Designing a minibinder for a Bacillaceae DUF2487 protein

The surface covered on the target, a DUF2487 domain-containing protein from Bacillaceae, ran from a long C-terminal helix, across a largely hydrophobic strand and loop, to a short lysine-rich helix. A 66-residue minibinder laid its first helix along the long helix and reached the lysine-rich patch with the loop after its second.

Target sequence: MKWKKQDIEQYVKAKEYIDTAIIPLVPFSMGSTDDELTSLTYQNEVMDLFVDRVEREYKGRIFRLPSYTYTKSSNLENEMERLNSFYEEICKQPFKYVFYLTFDSKWKKFEKGLGGHLLWVPVMKDGDLNSEETQKLLVDQMEQVTDLIQTYWVE

Starting binder: REFDSLSKIEQKQLRMYIRSVISYIERNGGPSYSDIESLFDVDESVEEYAELAEEYLIENGYIEED

Predicted structure:
């Protein structure tokens, strides 16, 4: 399920089954070094692959909501407060689980202050998406993200 | 910190990190853990995971103890 008109027409009929929301947390910066710009854009492409895979695997249960974008230099305590306001809006629908997917380990410090569940995935800062070796690593990590979500569902 | 003191979720996240580091070492070599750690978005917020991962990697012969 995605944030699209066609999908919403299906969601309103299936709220008891589509009980899980996933929100990508996406850092943004344009004042970085060239290496950092390369890293942020690589990680953004990896994030799209991860969330797209998770949504496709669980189309009948997971709703991929719009990404939460924040500047990389932001005070994450302030971003946590804003994300908790977003969480309150999400909870106007009957979701049982709300996940935040992040590659940014700094969010772990604020995990207990979030209204949803943080899924931190330790990805490399850079890689070659066209290499078979990178693709195999990413597929393995996507399977482990699925396993993390399933662990929450059975608790 | 001990691995067994981690929650089930924390254990899975640590395992995910360790597998990613091992995959890197097997392809590229790994002269030091600090060089490898710098290739991931790992900071003080997850220092416990980095320390447990280093311990595992040394014990299993993926990197040498300093």
């Amino acid at each position: 399920m995605k944030w699209k008109k066609q999908d919403i027409e299906q969601y309103v009929k299936a709220k008891e089954y589509i009980d899980t929301a996933i929100i990508p947390l996406v850092p943004f910066s344009m004042g970085s070094t060239d290496d950092e710009l390369t890293s942020l854009t690589y990680q953004n492409e990896v994030m799209d692959l991860f969330v797209d895979r998770v949504e496709r695997e669980y189309k009948g249960r997971i709703f991929r909501l719009p990404s939460y974008t924040y500047t990389k230099s932001s005070n994450l305590e302030n971003e946590m407060e804003r994300l908790n306001s977003f969480y309150e809006e999400i909870c106007k629908q009957p979701f049982k689980y709300v996940f935040y997917l992040t590659f940014d380990s700094k969010w772990k410090k604020f995990e207990k202050g979030l209204g949803g569940h943080l899924l931190w995935v330790p990805v490399m800062k850079d890689g070659d998406l066209n290499s078979e070796e990178t693709q195999k690593l990413l597929v393995d990590q996507m399977e482990q993200v699925t396993d993390l979500i399933q662990t929450y569902w059975v608790e | 910190r001990e691995f067994d003191s981690l929650s089930k979720i924390e254990q899975k996240q640590l395992r995910m990190y360790i597998r990613s580091v091992i995959s890197y070492i097997e392809r590229n070599g790994g002269p030091s853990y600090s060089d490898i750690e710098s290739l991931f978005d790992v900071d003080e917020s997850v220092e416990e995971y980095a320390e447990l991962a280093e311990e595992y990697l040394i014990e299993n012969g993926y990197i040498e103890e300093d």

Structures and outcomes were computed rather than measured, with each effect judged by comparing predicted interfaces. Each mutant was made from, and compared with, the parent sequence, meaning the best design up to that point. Residues numbered above 100 belong to the target, and the rest to the binder unless marked otherwise.

1. F40K+D43N was predicted to bind far more weakly. In the parent sequence, loop residue F40 rested on target V123 and M124, while D43 hydrogen-bonded to S105. The mutant could not be placed reliably, so a poor match between lysine and that hydrophobic patch was only a possible cause.

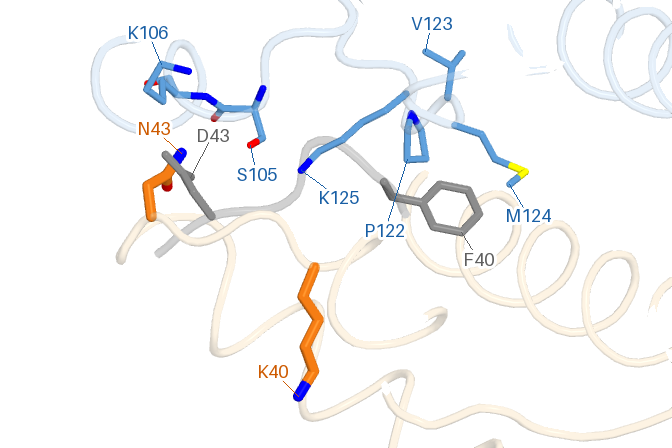
F40K+D43N laid onto the parent's pose near target S105, V123 and M124, with old side chains gray, new ones orange and target residues blue. In every panel, a dashed line is a polar contact in that particular model; the text follows the consensus of the predictions, so the two can differ.

2. K8P+M16F+S45E+Y49W gave weaker predicted binding. On the first helix, F16 reached more of the target than methionine had, adding Q141 and V145. However, P8 left T151, and K12 lost its salt bridge to D147, perhaps because proline disturbed the helix.

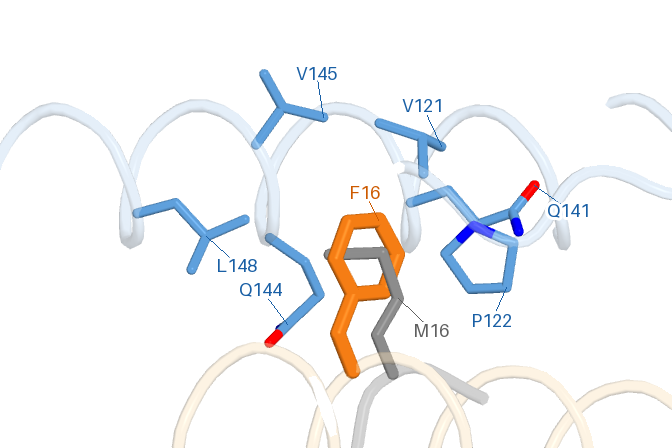
M16F among target V121, P122, Q141 and V145.

3. With K8Y+F40Y+D41Y+D43Q, the binder was predicted to hold far more weakly. Y41 leaned on K125, but Y40 and Q43 made no lasting contact, and the hydrogen bonds to S105 disappeared. The loop seemed to have lost its footing.

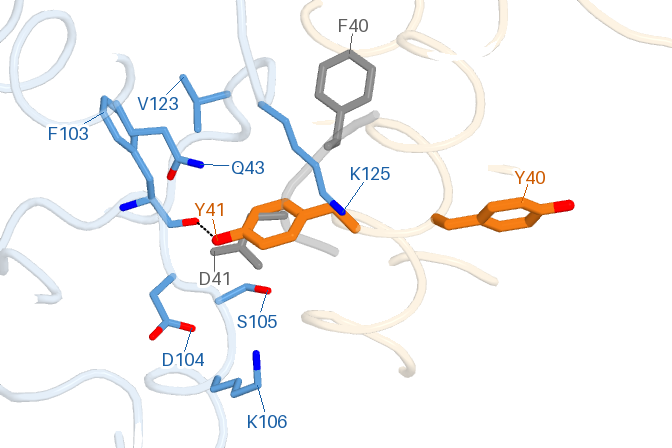
F40Y+D41Y near target S105, V123 and K125.

4. R19V+R27D left predicted binding about the same. On the first helix, V19 traded a salt bridge with D140 for packing on D140 and Q144, while D27 touched E133 without arginine's hydrogen bond. Neither arginine appeared essential.

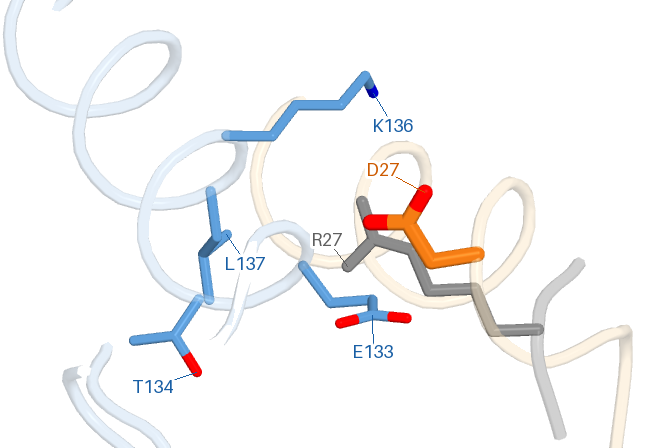
R27D beside target E133 and K136.

5. M16G+S23L+R27N+D41V was predicted to bind more tightly and became the parent sequence. V41 removed a negative charge near target D104 and paired its backbone with V123. L23 covered L137, which serine had only grazed, G16 exchanged methionine's packing for a backbone hydrogen bond to Q144, and N27 stayed against E133. Less repulsion and new hydrophobic contact plausibly shared the credit.

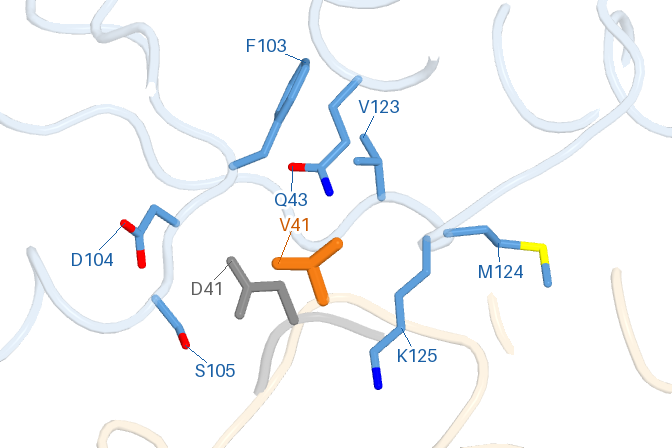
D41V near target D104, V123 and K125.

6. R15L+G16L+N27L+V46I was predicted to bind about as tightly as its parent. L16 restored packing against V121 and P122, and L27 reached K136, but the hydrogen bonds from Q13 to K108 and S20 to Q144 were lost. Gains and losses may have cancelled.

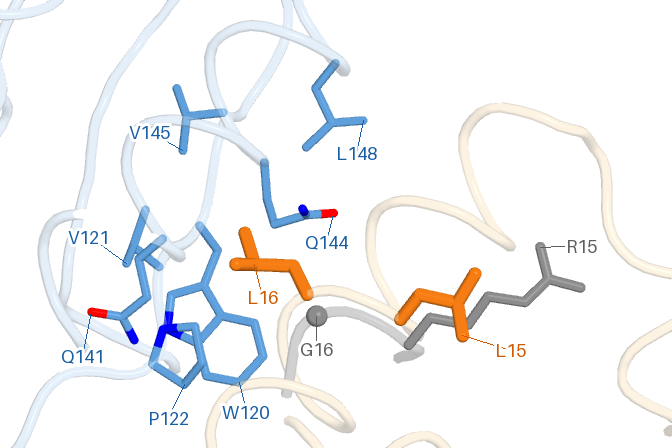
R15L+G16L with target V121, P122 and Q144.

7. Far weaker binding was predicted for K8W+S38D+L39M+D43E. Positions 38 and 39 kept their backbone bonds to K125, but the longer E43 lost aspartate's side-chain hydrogen bond to S105. W8 only brushed T151, and the salt bridge from K12 to D147 broke, suggesting damage at two separate sites.

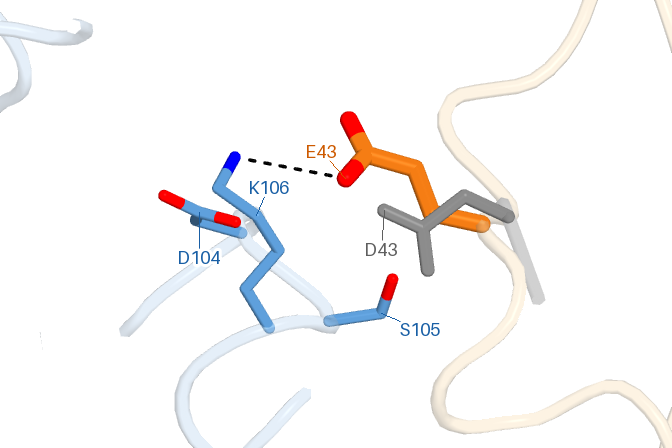
D43E beside target D104, S105 and K106.

8. The mutant Q13M+Y17L+L39N+E51N was predicted to bind much more weakly. M13, on the first helix, still touched L148 but could not reproduce glutamine's hydrogen bonds to K108 and the W120 backbone. L17 and N39 kept their predecessors' contacts and position 51 had none, leaving Q13M the likeliest suspect.

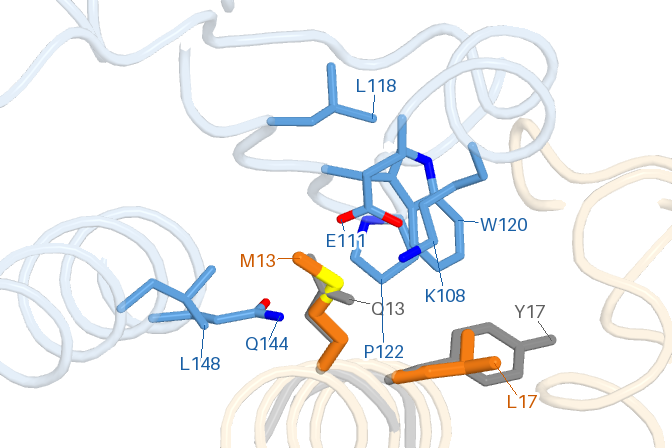
Q13M+Y17L near target K108, W120, P122 and L148.

9. V21L+L39N tightened predicted binding, and both swaps were carried forward. N39, at the end of the second helix, kept the backbone bond to K125 but stopped packing on M124. Position 21 had no stable target contact before or after, so the contacts did not explain the gain.

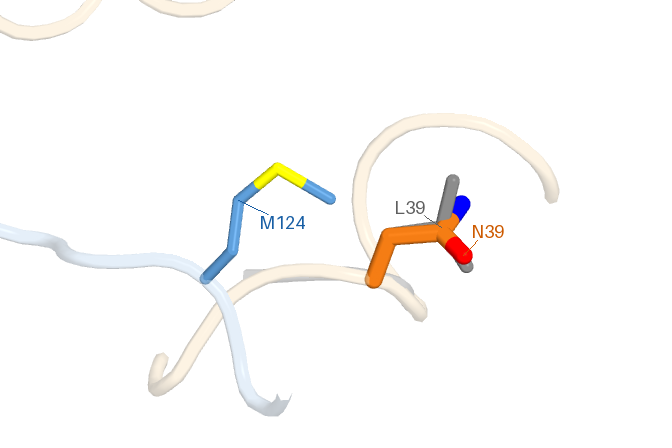
L39N beside target M124.

10. Q13R+Y17N+N39L+F40E was predicted to bind far more weakly. No dependable pose emerged. Judging from the parent sequence, arginine would have brought a positive charge toward K108, while N17 and E40 removed the rings covering P122 and M124.

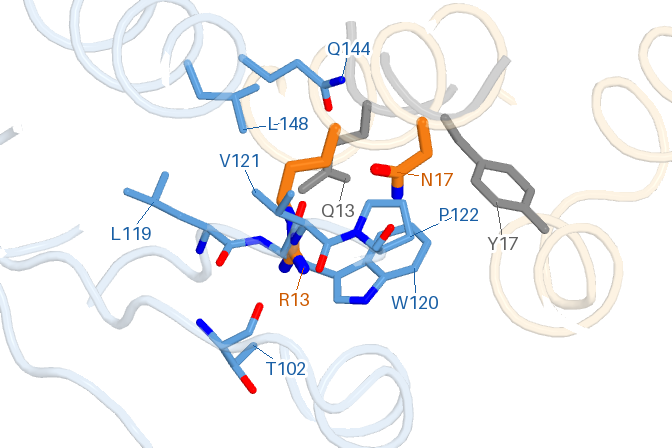
Q13R+Y17N laid onto the parent's pose near target W120, P122 and L148.

11. For F40Y+D43E, the prediction was much weaker binding. Y40 still lay on M124 and also met V123, whereas E43 lost the side-chain hydrogen bond to S105 and the salt bridge to K106. Both swaps were conservative, which suggested that this loop needed a precise fit.

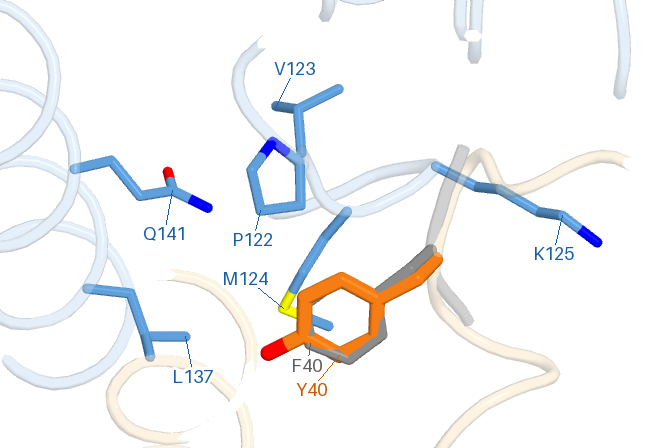
F40Y among target V123, M124 and L137.

12. Y17L+N27L+N39K+E44D made little difference to predicted binding. L17 covered P122 as tyrosine had, L27 added K136, and K39 preserved the bond to K125. Because that bond joined two backbones, it could plausibly survive quite different side chains.

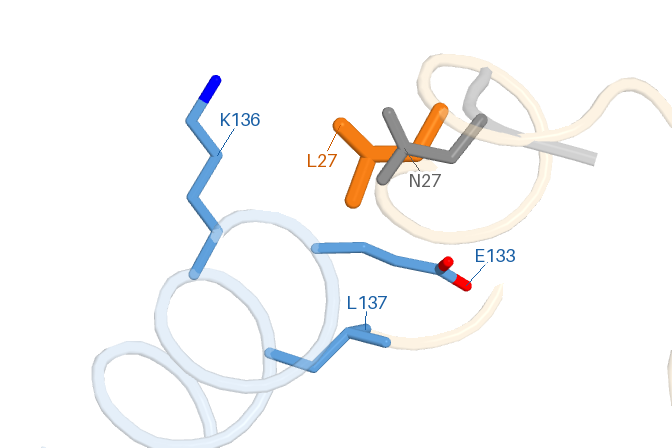
N27L near target E133, K136 and L137.

13. Q13W+S20T+S38W+D43N was expected to bind far more weakly. W13 packed against W120 but gave up the hydrogen bond to K108. N43 kept its bonds to S105 yet, being neutral, lost the K106 salt bridge, and K12's bridge to D147 also went. The added packing apparently could not repay these polar losses.

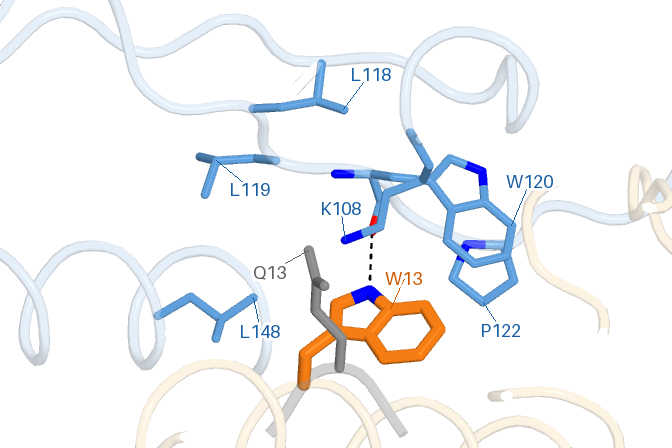
Q13W among target K108, W120 and L148.

14. R15E+Y17F+N28F+L52F was predicted to bind more tightly, making it the new parent sequence. Where N28 had made no lasting contact, F28 reached from the first helix onto M124, E133 and L137, and F40 gained V123 and L137. F17 stayed on P122, while E15 and F52 remained off the interface. A larger hydrophobic cluster was a reasonable explanation, though no swap was tested alone.

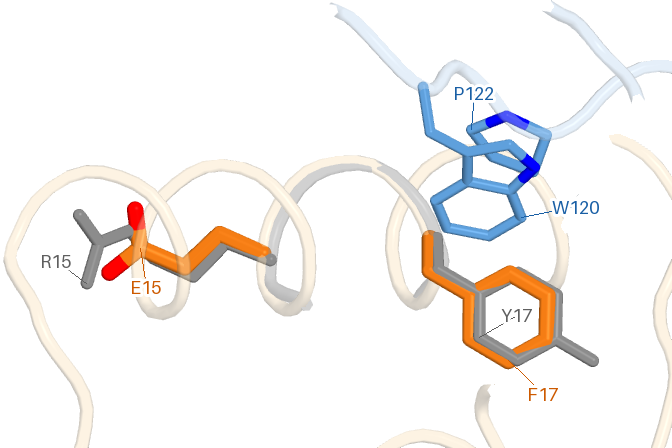
R15E+Y17F with target W120 and P122.

15. F28R+D43E weakened predicted binding. R28 formed a salt bridge with E133 but left M124 and L137, and E43 formed one with K106 but lost the side-chain bond to S105. The new charge pairs seemed worth less than the contacts they replaced.

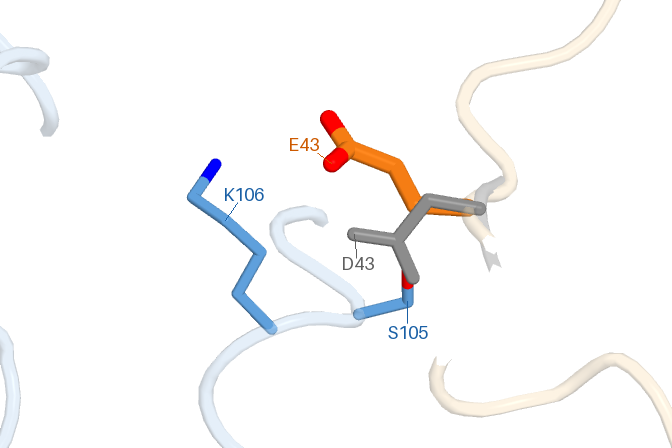
D43E next to target S105 and K106.

16. S20W+S38F+N39L+F40S was predicted to bind much more weakly. W20 spread over P122, V123, M124 and L137, the patch F40 had occupied, while S40 lost touch with the target. The backbone bonds to K125 and the packing of V41 vanished too, so a ring supplied from the helix apparently could not stand in for a seated loop.

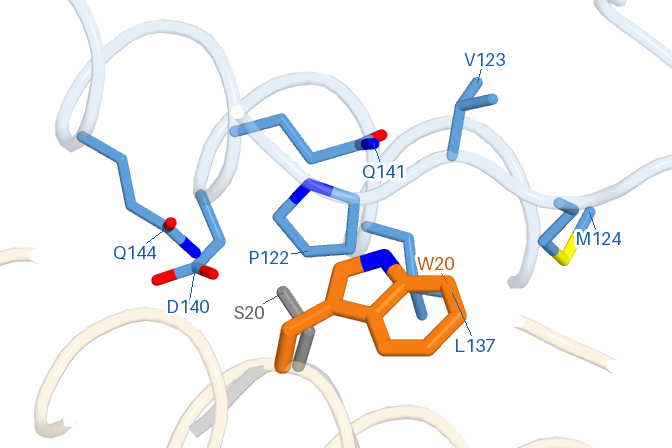
S20W among target P122, M124, L137 and Q141.

17. Predicted binding was far weaker with S20T+N39F+D43E+E44M. T20 and F39 retained the hydrogen bonds to Q144 and K125, respectively. The likelier trouble lay in the loop, where E43 lost the side-chain bond to S105 and M44 gave up a salt bridge with K109.

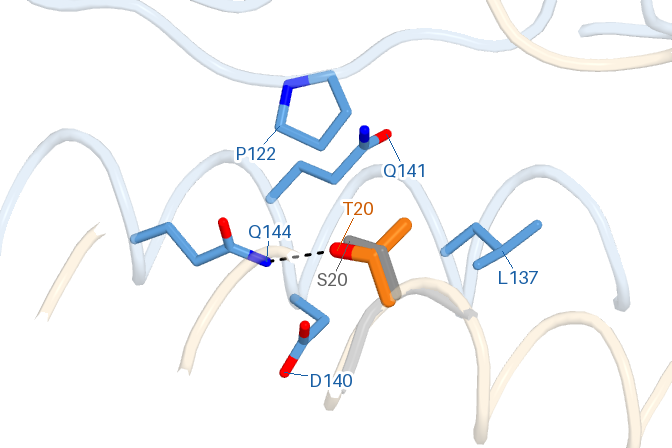
S20T near target P122, Q141 and Q144.

18. I9L+K12H+R19K+E44P was predicted to bind far more weakly. Early in the first helix, L9 kept L148 but lost isoleucine's packing on T151 and Y152. The other swaps removed salt bridges to D147, D140 and K109, probably loosening both helix and loop.

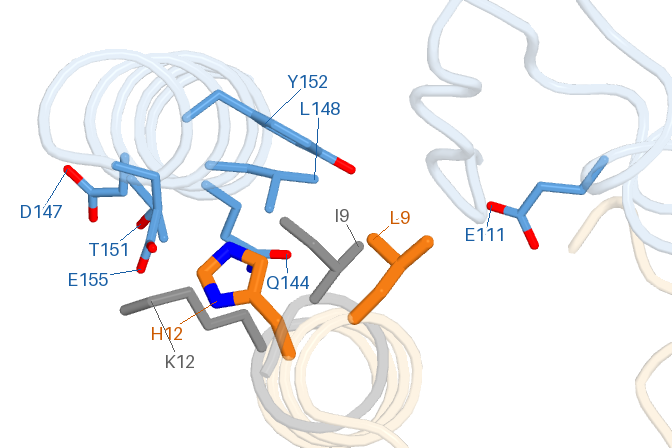
I9L+K12H beside target D147, L148, T151 and Y152.

19. F17K+R19S+S20A+E44D led to much weaker predicted binding. Its placement was too uncertain for contacts to be read. In the parent sequence, F17 covered P122, R19 paired with D140 and S20 hydrogen-bonded to Q144, so the first helix may have lost neighbouring supports together.

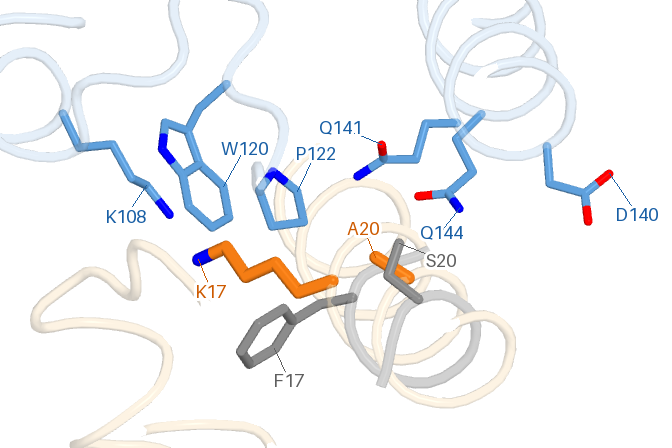
F17K+S20A near target P122, Q141 and Q144.

The best design overall was mutant 14, which accumulated R15E+M16G+Y17F+V21L+S23L+R27N+N28F+L39N+D41V+L52F. It was predicted to bind far more tightly than the starting binder, with a confidently modelled interface.

Final binder: REFDSLSKIEQKQLEGFIRSLILYIENFGGPSYSDIESNFVVDESVEEYAEFAEEYLIENGYIEED

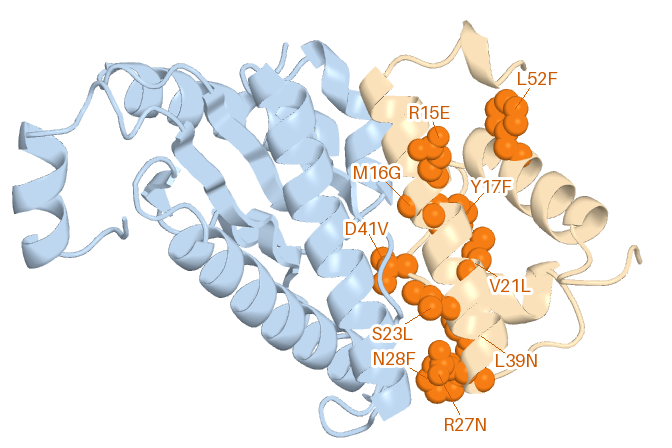
The final complex, with the target pale blue, the binder pale orange and side chains that differ from the start as orange spheres.

Because swaps always came in groups, the preferences at single positions remained inferences. Along the first helix, the predictions favored isoleucine at 9 against L148, T151 and Y152, lysine at 12 opposite D147, a hydrogen-bonding glutamine at 13, and a small serine at 20 facing Q144. They also favored hydrophobic side chains at 17 over P122, and at 23 and 28 around L137. Extra bulk at 16 brought no evident benefit.

In the loop, the predictions favored phenylalanine at 40 on V123 and M124, valine rather than an acid at 41, aspartate at 43 for S105, and glutamate at 44 for K109, with backbone bonds from 38 and 39 to K125. Positions 27 and 39 tolerated some variety. The changes to avoid were proline in the first helix, trading hydrophobic cover for charge, and replacing Q13, S20, F40 or D43: every mutant that altered one of those residues, even conservatively, was predicted to bind more weakly.